A protein surface crowded with lysines and arginines poses a chemical problem: its side chains are charged, long and flexible, and a binder must offer them something better than water. The site on Microsporidia ribosomal protein L35Ae was such a surface, and the binder was an antibody Fv.

Target sequence: MQEALQNTTIPAVFVSHKRGLDVIHPERALLRINNVNNKETASKYIKNAVLFIYTNKKGETIYNNGVITRVHGNKGVVRAKFERNLCPKAIGQVVLVKLYKLENCQL

Starting Fv: VH: QVQLQQSGPELVKPGASVKISCKASGYTFIDHDISWVKQRPGEGPEWIGRIDLEDDEISSTGKFKDKATLTADKSSNTAYIHLSSLTSEDSAVYFCARNGNLDELDYWGQGTTLTVSS VL: DIQMTQSPASLSASVGEAVTITCRLSENVDGFLAWYQQKQGKSPQLLVYRASNLAEGVPSRFSGSGSGTQFSLKINSLQPEDFGTYYCQHHHNFPLTFGGGTKLEIK

Structure prediction before any mutation:
């Protein structure tokens, strides 16, 4: 699993949740993809699947799937939407960007 | 199926204020920014600004920063532009438009004609 | 703000002809340039985004091209419904700006 994911994914960092004035959107996140620093490069990852792997309080490994939805600004940041909420403690942790578009891949 | 429905025409006096609405349907409202565009008769469009409906961040063309205030009501899927201290230069058609995933303006409202007459 | 210059300002052509409209920018926009068609009394409609991508439902006789600071919209085999005004717009970063327009009239 880990070796296969390393061969088919690109690391990104969970930078922050997206939040409005009255509401935090805990399933929405800003990601910084490794070596992506402009809008042109970031745009190539729109619709790519993403994966956040963590261990829950029971010691179980959880696979939280998501998708890159759009670019954020022009410095290479992207927005993603996940199936499960992201814990604020996950800020700074690694999210795996899959090399396949979600619309072209059945999980 | 994406639709942006704007409020009706406005006739106002100089110095007044006006609020134009743009109701979105056919998609998840917070997934896309809403932009506002001004077009005077016989002229090309001018981008006024946009509101990011996820974090309520506003970006505007500098000349409109003191003229236009962008807001939204997420419970009603409605964006608003508030135009203040109106002059005849503000007479135009005002459009709302949805930003696509790369900030292209992919769907447009029908436009709202504002006439400022003395 | 990125200044945008369209040429020609107006153009007359016959049904069945091909036309090309150009847009020159003051700065590189990394290919983030859109084209819109506006018929009199109507809202603009997106034709092309990111220089060469056709928007959904746009006929294949429309094509966009260009890079750097110069972009073109080509319409092959003009149809009666293609007459109107065309605008370029960059969508690289805020503020977004439009070109001055090209009026395409029947000859």
């Amino acid at each position: 699993m880990q070796e296969a994911l390393q061969n088919t994914t690109i690391p990104a960092v969970f930078v922050s949740h997206k939040r409005g004035l009255d509401v935090i959107h805990p399933e929405r996140a800003l990601l910084r993809i490794n070596n992506v620093n402009n809008k042109e490069t970031a745009s190539k990852y729109i619709k790519n699947a993403v994966l956040f792997i963590y261990t829950n309080k029971k010691g179980e490994t959880i696979y939280n799937n998501g998708v890159i939805t759009r670019v954020h600004g022009n410095k290479g940041v992207v927005r993603a939407k996940f199936e499960r909420n992201l814990c604020p403690k996950a800020i700074g942790q690694v999210v795996l960007v899959k090399l396949y578009k979600l619309e072209n891949c059945q999980l | 199926q994406v639709q942006l429905q704007q409020s009706g025409p406005e006739l106002v006096k100089p110095g007044a204020s006006v609020k134009i609405s743009c109701k979105a349907s056919g998609y998840t409202f917070i997934d896309h920014d809403i932009s506002w565009v001004k077009q005077r008769p016989g002229e090309g469009p001018e981008w006024i600004g946009r509101i990011d409906l996820e974090d309520d961040e506003i970006s505007s063309t500098g000349k409109f920063k003191d003229k236009a205030t962008l807001t939204a009501d997420k419970s009603s899927n409605t964006a608003y532009i508030h135009l203040s201290s109106l002059t005849s230069e503000d007479s135009a058609v005002y459009f709302c438009a949805r930003n696509g995933n790369l900030d292209e303006l992919d769907y447009w409202g029908q436009g709202t004609t504002l006439t400022v007459s003395s | 703000d990125i200044q945008m210059t369209q040429s020609p300002a107006s153009l007359s052509a016959s049904v069945g002809e091909a036309v090309t409209i150009t847009c020159r920018l003051s700065e590189n926009v990394d290919g983030f340039l859109a084209w819109y068609q506006q018929k009199q009394g109507k809202s603009p409609q997106l034709l092309v985004y990111r220089a060469s991508n056709l928007a959904e439902g746009v006929p294949s006789r429309f094509s966009g091209s260009g890079s750097g600071t110069q972009f073109s919209l080509k319409i092959n085999s003009l149809q009666p419904e293609d007459f109107g005004t065309y605008y370029c717009q960059h969508h690289h970063n805020f503020p977004l700006t439009f070109g001055g327009g090209t009026k395409l009239e029947i000859k």

Every structure and binding outcome described here was computed from a model, not measured. Binder residues are marked HC (heavy chain) or LC (light chain) and numbered sequentially along each chain. Unmarked residues belong to the target.

At the start, acidic residues in CDR-H1 and CDR-H2 faced the target's Lys18, Arg28, Arg70 and Arg79, while CDR-H3 and the light chain gathered around a helix bearing Lys39, Glu40 and Ser43. This design served as the first lead.

## Round 1: HC Glu54 to Gly

The predicted change in binding for HC Glu54 to Gly was negligible. This CDR-H2 glutamate had formed salt bridges with the target's Arg28 and Arg79, packed against Lys18 and made a backbone hydrogen bond with Gly20. Glycine offered only a backbone hydrogen bond to Arg28. New packing by CDR-H3 and the light chain may have compensated. The starting design remained the current lead.

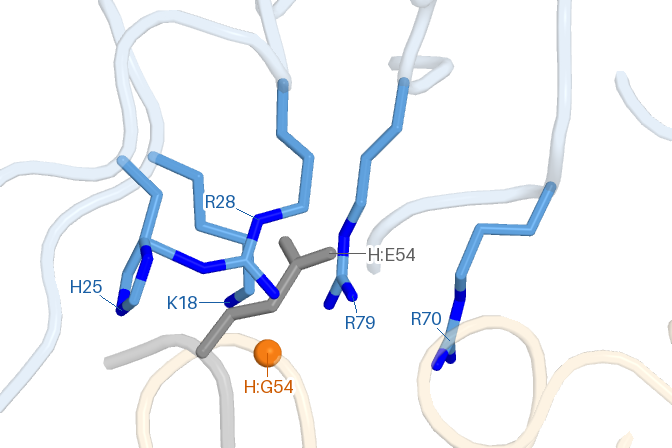
HC Glu54 to Gly near target Lys18, Arg28 and Arg79, with the old side chain in gray, the new residue in orange and the target's residues in blue. Here and below, any dashes link polar atoms that lie close in one sampled model; the discussion ignores those that don't recur across predictions.

## Round 2: LC Asn93 to Gln

Modeling suggested that, upon mutation of LC Asn93 to Gln, the binder retained its affinity. The longer CDR-L3 amide hydrogen-bonded to the target's Asn74, which asparagine had simply rested against. Such a bond may gain little when both partners could bond to water instead. The mutation was not kept.

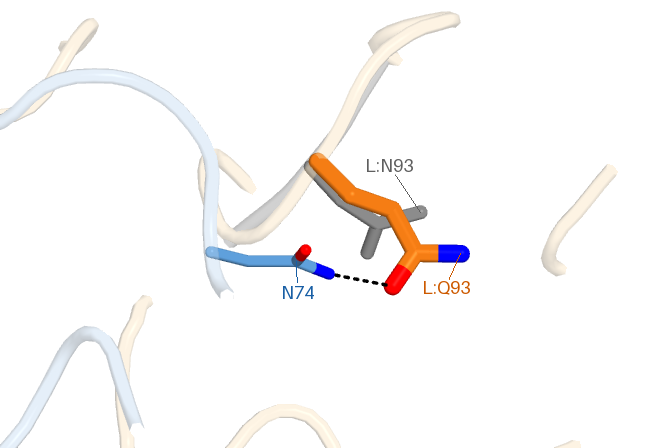
LC Asn93 to Gln beside target Asn74.

## Round 3: HC Leu102 to Tyr

Grafting HC Leu102 to Tyr onto the current lead left its predicted grip about the same. From CDR-H3, leucine had packed against the target's Ser43, Ile46 and Val71, with a backbone hydrogen bond to Lys39. Tyrosine retained only the Ser43 and Ile46 contacts. The position apparently had room for a ring but drew no benefit from it, and leucine stayed.

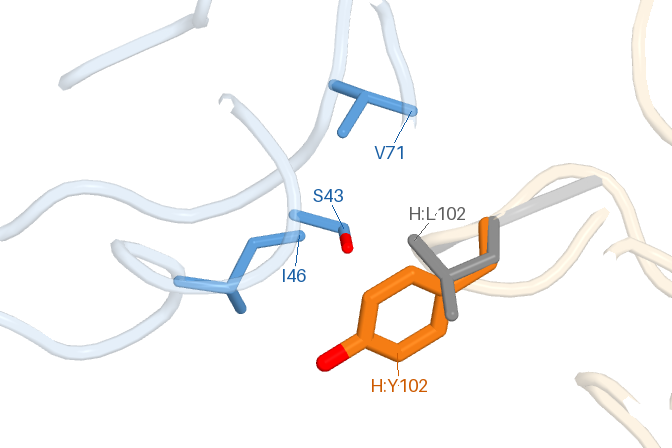
HC Leu102 to Tyr with target Ser43, Ile46 and Val71.

## Round 4: HC Asp55 to Ser

For HC Asp55 to Ser, computed binding was essentially unchanged. The CDR-H2 aspartate had formed a salt bridge with the target's Lys18, whereas serine only grazed the stretch from Lys18 to Leu21. That ion pair therefore seemed to be worth little, as is common with flexible lysines. The lead was unaltered.

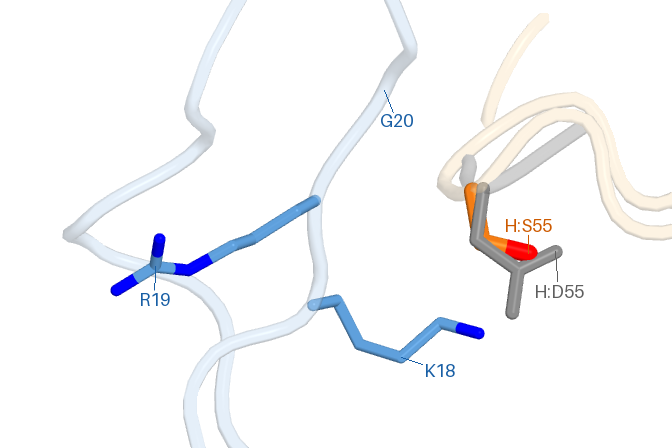
HC Asp55 to Ser near target Lys18, Arg19 and Gly20.

## Round 5: HC Asp55 to Glu

Upon mutation of HC Asp55 to Glu, the modeled binder gained affinity. One extra methylene let the side chain exchange the Lys18 salt bridge for a hydrogen bond to the target's His17 and packing against His72. HC Asp52 and HC Glu54 also left Lys18, while HC Ile30 gained a backbone hydrogen bond to Arg70.

Since serine had been neutral and the charge was now the same as before, reach was the likely advantage. This variant became the current lead.

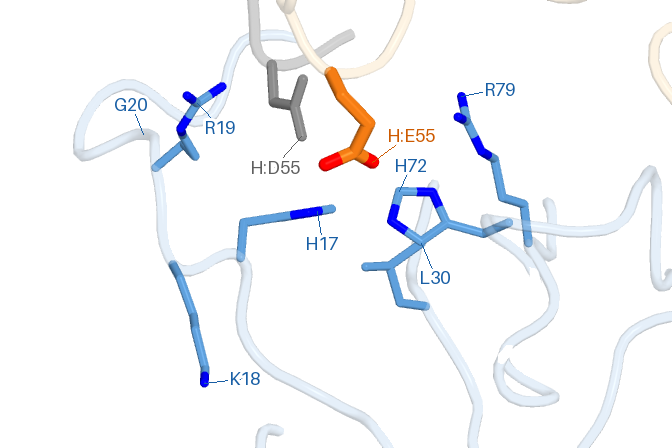
HC Asp55 to Glu with target His17, Lys18 and His72.

## Round 6: LC Arg50 to Tyr

Introducing LC Arg50 to Tyr neither tightened nor loosened the predicted grip. In the current lead, this CDR-L2 arginine scarcely reached the target's Ser43. Tyrosine hydrogen-bonded to Glu40, but across the interface HC Ile30 and HC Glu54 lost bonds to Arg70. Gains and losses may have canceled, and the mutation was set aside.

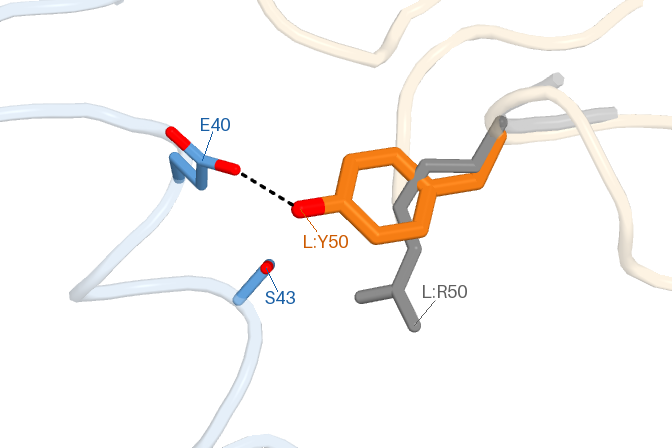
LC Arg50 to Tyr near target Glu40 and Ser43.

## Round 7: HC Asp52 to Ala

The computed effect of HC Asp52 to Ala was a decrease in binding. The CDR-H2 aspartate had paired with the target's Arg79, and alanine made no lasting contact. HC Glu55 took up a salt bridge to Arg79, apparently without making good the loss. The two Arg70 bonds lost in round 6 disappeared again, but their loss had been tolerated then, so the missing carboxylate was the likelier cause. Aspartate was retained.

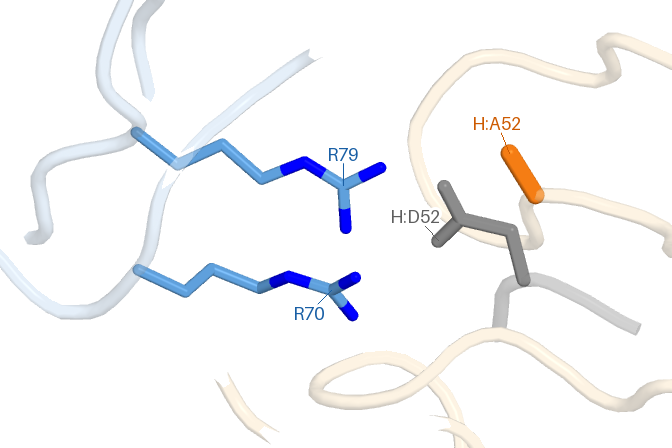
HC Asp52 to Ala with target Arg70 and Arg79.

## Round 8: HC Asn101 to Lys

The model indicated that affinity held steady upon mutation of HC Asn101 to Lys. Both CDR-H3 residues packed against the target's Arg70 and shared a backbone hydrogen bond with Val71. Lysine also lay against Ile46, but brought its positive charge close to Lys47. Repulsion may have offset the added packing, and the lead did not change.

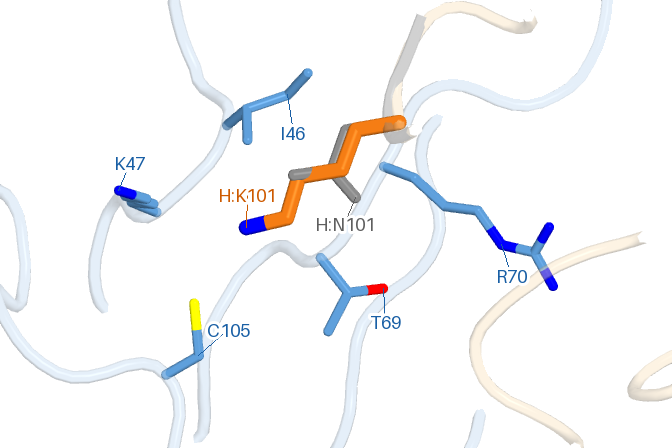
HC Asn101 to Lys near target Ile46, Lys47 and Arg70.

## Round 9: HC Asp103 to Glu

Placing HC Asp103 to Glu in the current lead loosened its predicted grip. The CDR-H3 aspartate had formed a salt bridge with Lys39 on the target helix. Glutamate paired with Arg70 instead, while HC Glu54 lost its own bridge to that arginine. The lengthening that had helped in round 5 seemed here to steer the charge away from a useful partner. It was not carried forward.

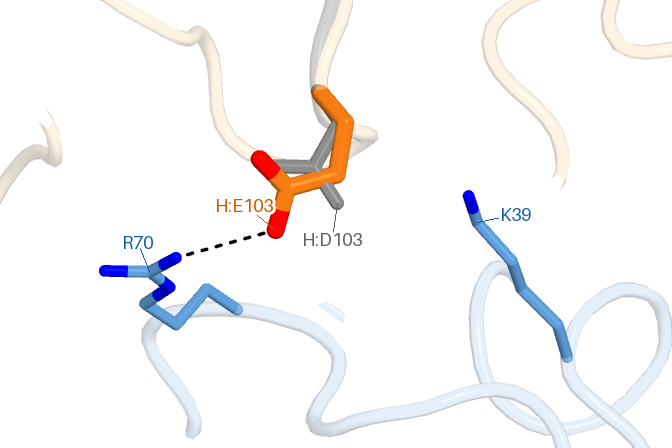
HC Asp103 to Glu with target Lys39 and Arg70.

## Round 10: HC Leu102 to Ala

For HC Leu102 to Ala, the prediction was weaker binding. The backbone hydrogen bond to the target's Lys39 survived, but a methyl group could not maintain the packing against Ser43, Ile46 and Val71. Together with the tolerated tyrosine, this suggested that the position needed enough bulk to cover that partly nonpolar patch. Leucine again stayed.

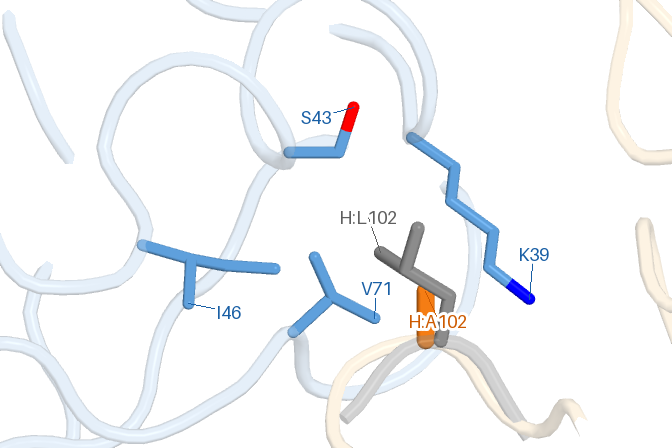
HC Leu102 to Ala with target Lys39, Ser43, Ile46 and Val71.

## Round 11: HC Asp31 to Tyr

Modeling suggested that the binder gained affinity upon mutation of HC Asp31 to Tyr. The CDR-H1 aspartate had made a salt bridge with the target's Arg28 and a backbone hydrogen bond to Arg70. Tyrosine instead packed against Thr69 and the C-terminal Leu107. Nearby, HC Thr28 gained packing with Leu107 and a hydrogen bond to the Gln106 backbone, and HC Asp52 added a salt bridge to Arg70.

Covering nonpolar surface probably repaid the lost ion pair, especially as other acids remained near Arg28. The variant became the current lead.

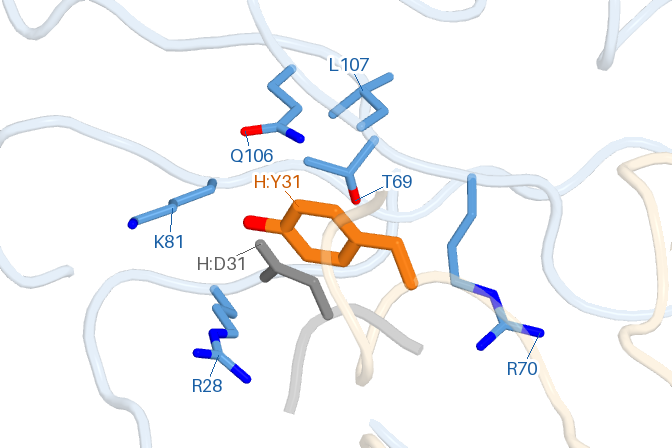
HC Asp31 to Tyr with target Arg28, Thr69, Arg70 and Leu107.

## Round 12: LC Phe32 to Tyr

Grafting LC Phe32 to Tyr onto the current lead improved its predicted grip. The CDR-L1 phenylalanine had packed against the target's Lys39 and Glu40. Tyrosine kept the Lys39 packing and hydrogen-bonded to the backbone of Glu40. The added hydroxyl plausibly helped because it found a fixed partner while the ring stayed engaged. In CDR-H2, the Arg28 salt bridge also passed from HC Glu54 to HC Glu55. The mutation joined the lead.

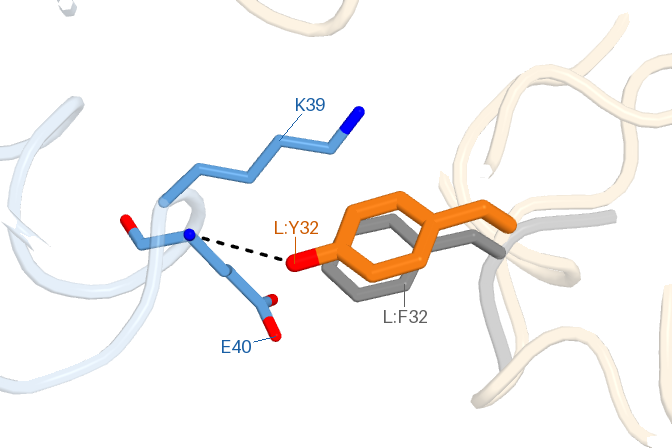
LC Phe32 to Tyr beside target Lys39 and Glu40.

## Round 13: LC Arg50 to Tyr

On this newer lead, LC Arg50 to Tyr produced no appreciable change in computed binding. Arginine now packed against the target's Glu40 and formed a salt bridge with it. Tyrosine kept only the packing, while HC Leu102 and LC Tyr32 also closed against Glu40. The ion pair thus appeared replaceable, though with nothing gained, arginine remained.

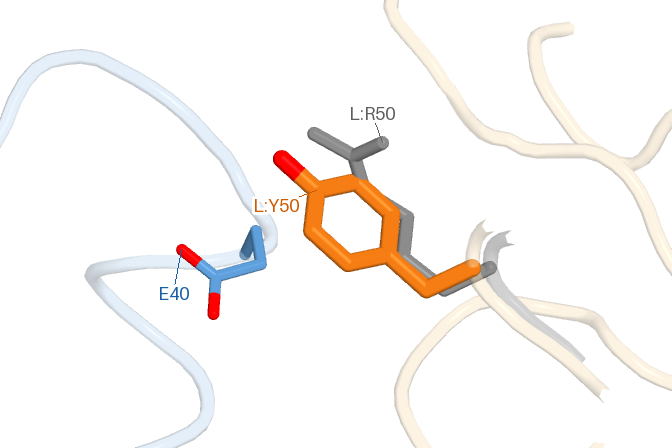
LC Arg50 to Tyr beside target Glu40.

## Round 14: HC Asn101 to His

Upon mutation of HC Asn101 to His, the binder lost affinity in the model. Both side chains packed against the target's Ile46, so the local contact did not explain the result. However, the salt bridge from HC Asp103 to Lys39 vanished, as in round 9, and CDR-H2 shifted toward Lys18. The rigid ring may have disturbed the seating of CDR-H3. The current lead stood.

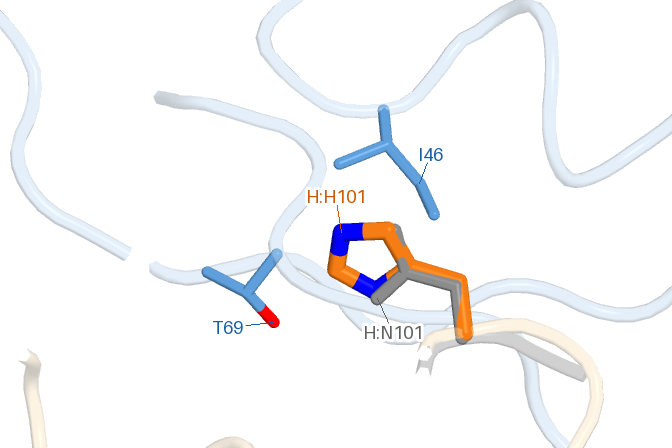
HC Asn101 to His near target Ile46 and Thr69.

## Round 15: HC Asp33 to Trp

Introducing HC Asp33 to Trp greatly loosened the predicted grip. The CDR-H1 aspartate had formed a salt bridge with the target's Arg70. With tryptophan, the model found no reliable binding arrangement, so new contacts could not be assigned. Lost charge, excess bulk or both could have been responsible, and the mutation was discarded.

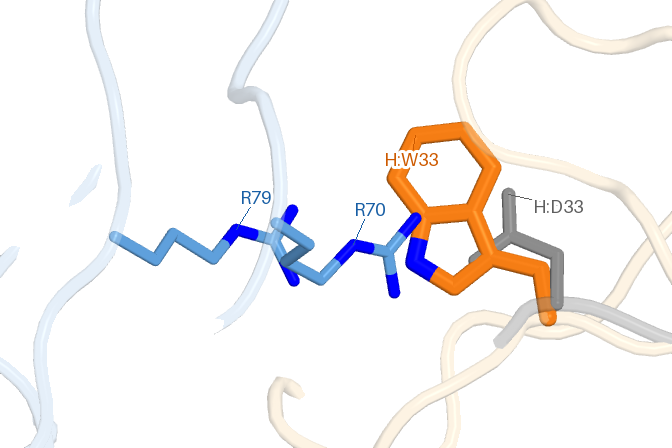
HC Asp33 to Trp, laid onto the earlier design's pose, with target Arg70 and Arg79.

## Round 16: LC His92 to Asp

The predicted change for LC His92 to Asp was minimal. The CDR-L3 histidine had made a backbone hydrogen bond to the target's Lys39. Aspartate only brushed Lys39 and Asn74, forming no salt bridge despite its charge. New hydrogen bonds from the HC Leu102 backbone to Lys39 and from LC Asn93 to Asn74 may have compensated. Histidine was kept.

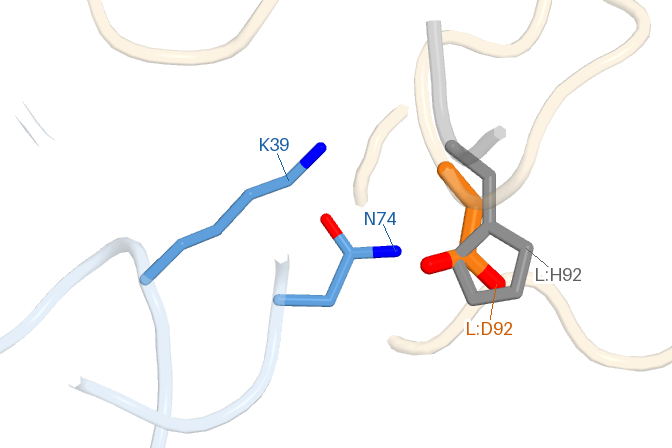
LC His92 to Asp near target Lys39 and Asn74.

## Round 17: HC Asn101 to Asp

Modeling indicated a loss of affinity upon mutation of HC Asn101 to Asp. Packing against the target's Ile46 persisted, but HC Thr28 and HC Tyr31 lost their contacts with Leu107, and HC Thr28 its bond to Gln106. A carboxylate beside a nonpolar residue may have been costly to desolvate, whereas the lysine of round 8 could have held its charge farther away. The distant losses had no clear explanation. Asparagine stayed.

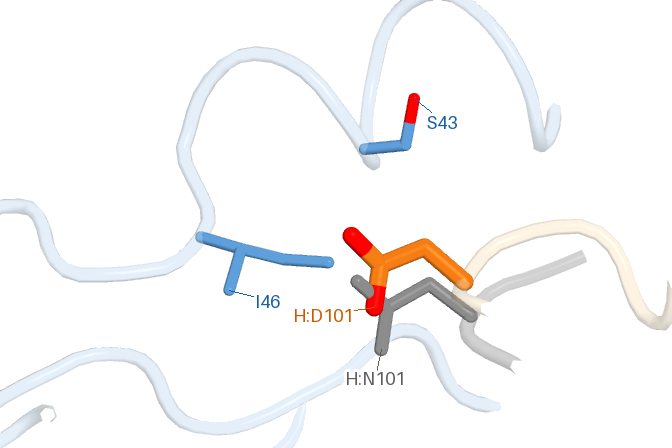
HC Asn101 to Asp near target Ser43 and Ile46.

## Round 18: HC Leu102 to Val

Grafting HC Leu102 to Val onto the current lead weakened its modeled grip. Both residues packed against the target's Lys39, and LC Tyr32 gained packing with Glu40, so the contacts alone did not account for the decline. Like alanine, valine is shorter than leucine and may have filled the space less well. It was not adopted.

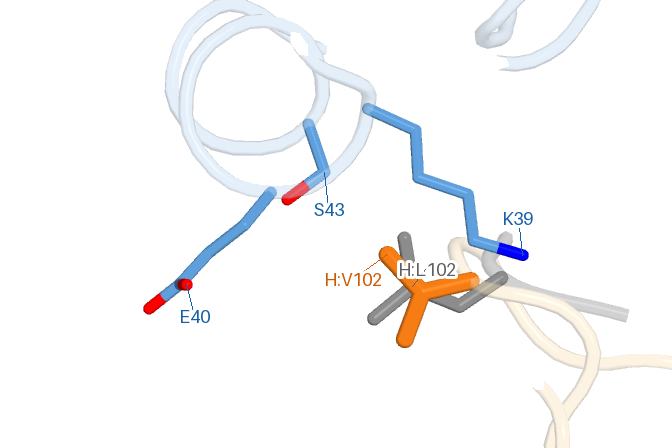
HC Leu102 to Val with target Lys39, Glu40 and Ser43.

## What the target asked of a binder

The best design overall was the lead from round 12, combining HC Asp55 to Glu, HC Asp31 to Tyr and LC Phe32 to Tyr. It was predicted to bind far better than the starting Fv, and its interface was modeled with confidence.

Final Fv: VH: QVQLQQSGPELVKPGASVKISCKASGYTFIYHDISWVKQRPGEGPEWIGRIDLEEDEISSTGKFKDKATLTADKSSNTAYIHLSSLTSEDSAVYFCARNGNLDELDYWGQGTTLTVSS VL: DIQMTQSPASLSASVGEAVTITCRLSENVDGYLAWYQQKQGKSPQLLVYRASNLAEGVPSRFSGSGSGTQFSLKINSLQPEDFGTYYCQHHHNFPLTFGGGTKLEIK

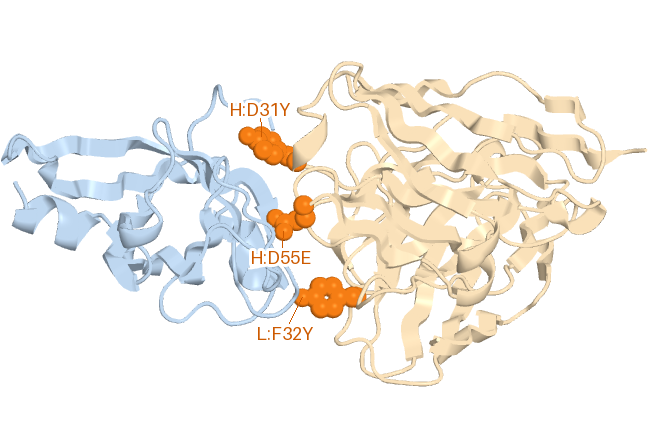
The whole final complex, with the target in pale blue, the binder in pale orange and the side chains that differ from the start as orange spheres.

The predictions favored carboxylates placed against the target's arginines: HC Asp33 at Arg70, HC Asp52 at Arg70 and Arg79, and the longer HC Glu55, which ended up paired with Arg28. At Lys39 they favored the short HC Asp103, supported by backbone hydrogen bonds from LC His91 and LC His92.

Around these charges, they favored close packing: HC Tyr31 against Thr69 and Leu107, LC Tyr32 against Lys39 with a hydrogen bond to the Glu40 backbone, and a side chain of at least leucine's size at HC 102. Neutral asparagine suited HC 101, beside Ile46. The mutations tried at HC 54, LC 50, LC 92 and LC 93 made little predicted difference.

The changes to avoid, by these predictions, were removing the HC Asp52 carboxylate, lengthening HC Asp103, shortening HC Leu102, placing histidine or aspartate at HC 101 and, above all, replacing HC Asp33 with tryptophan.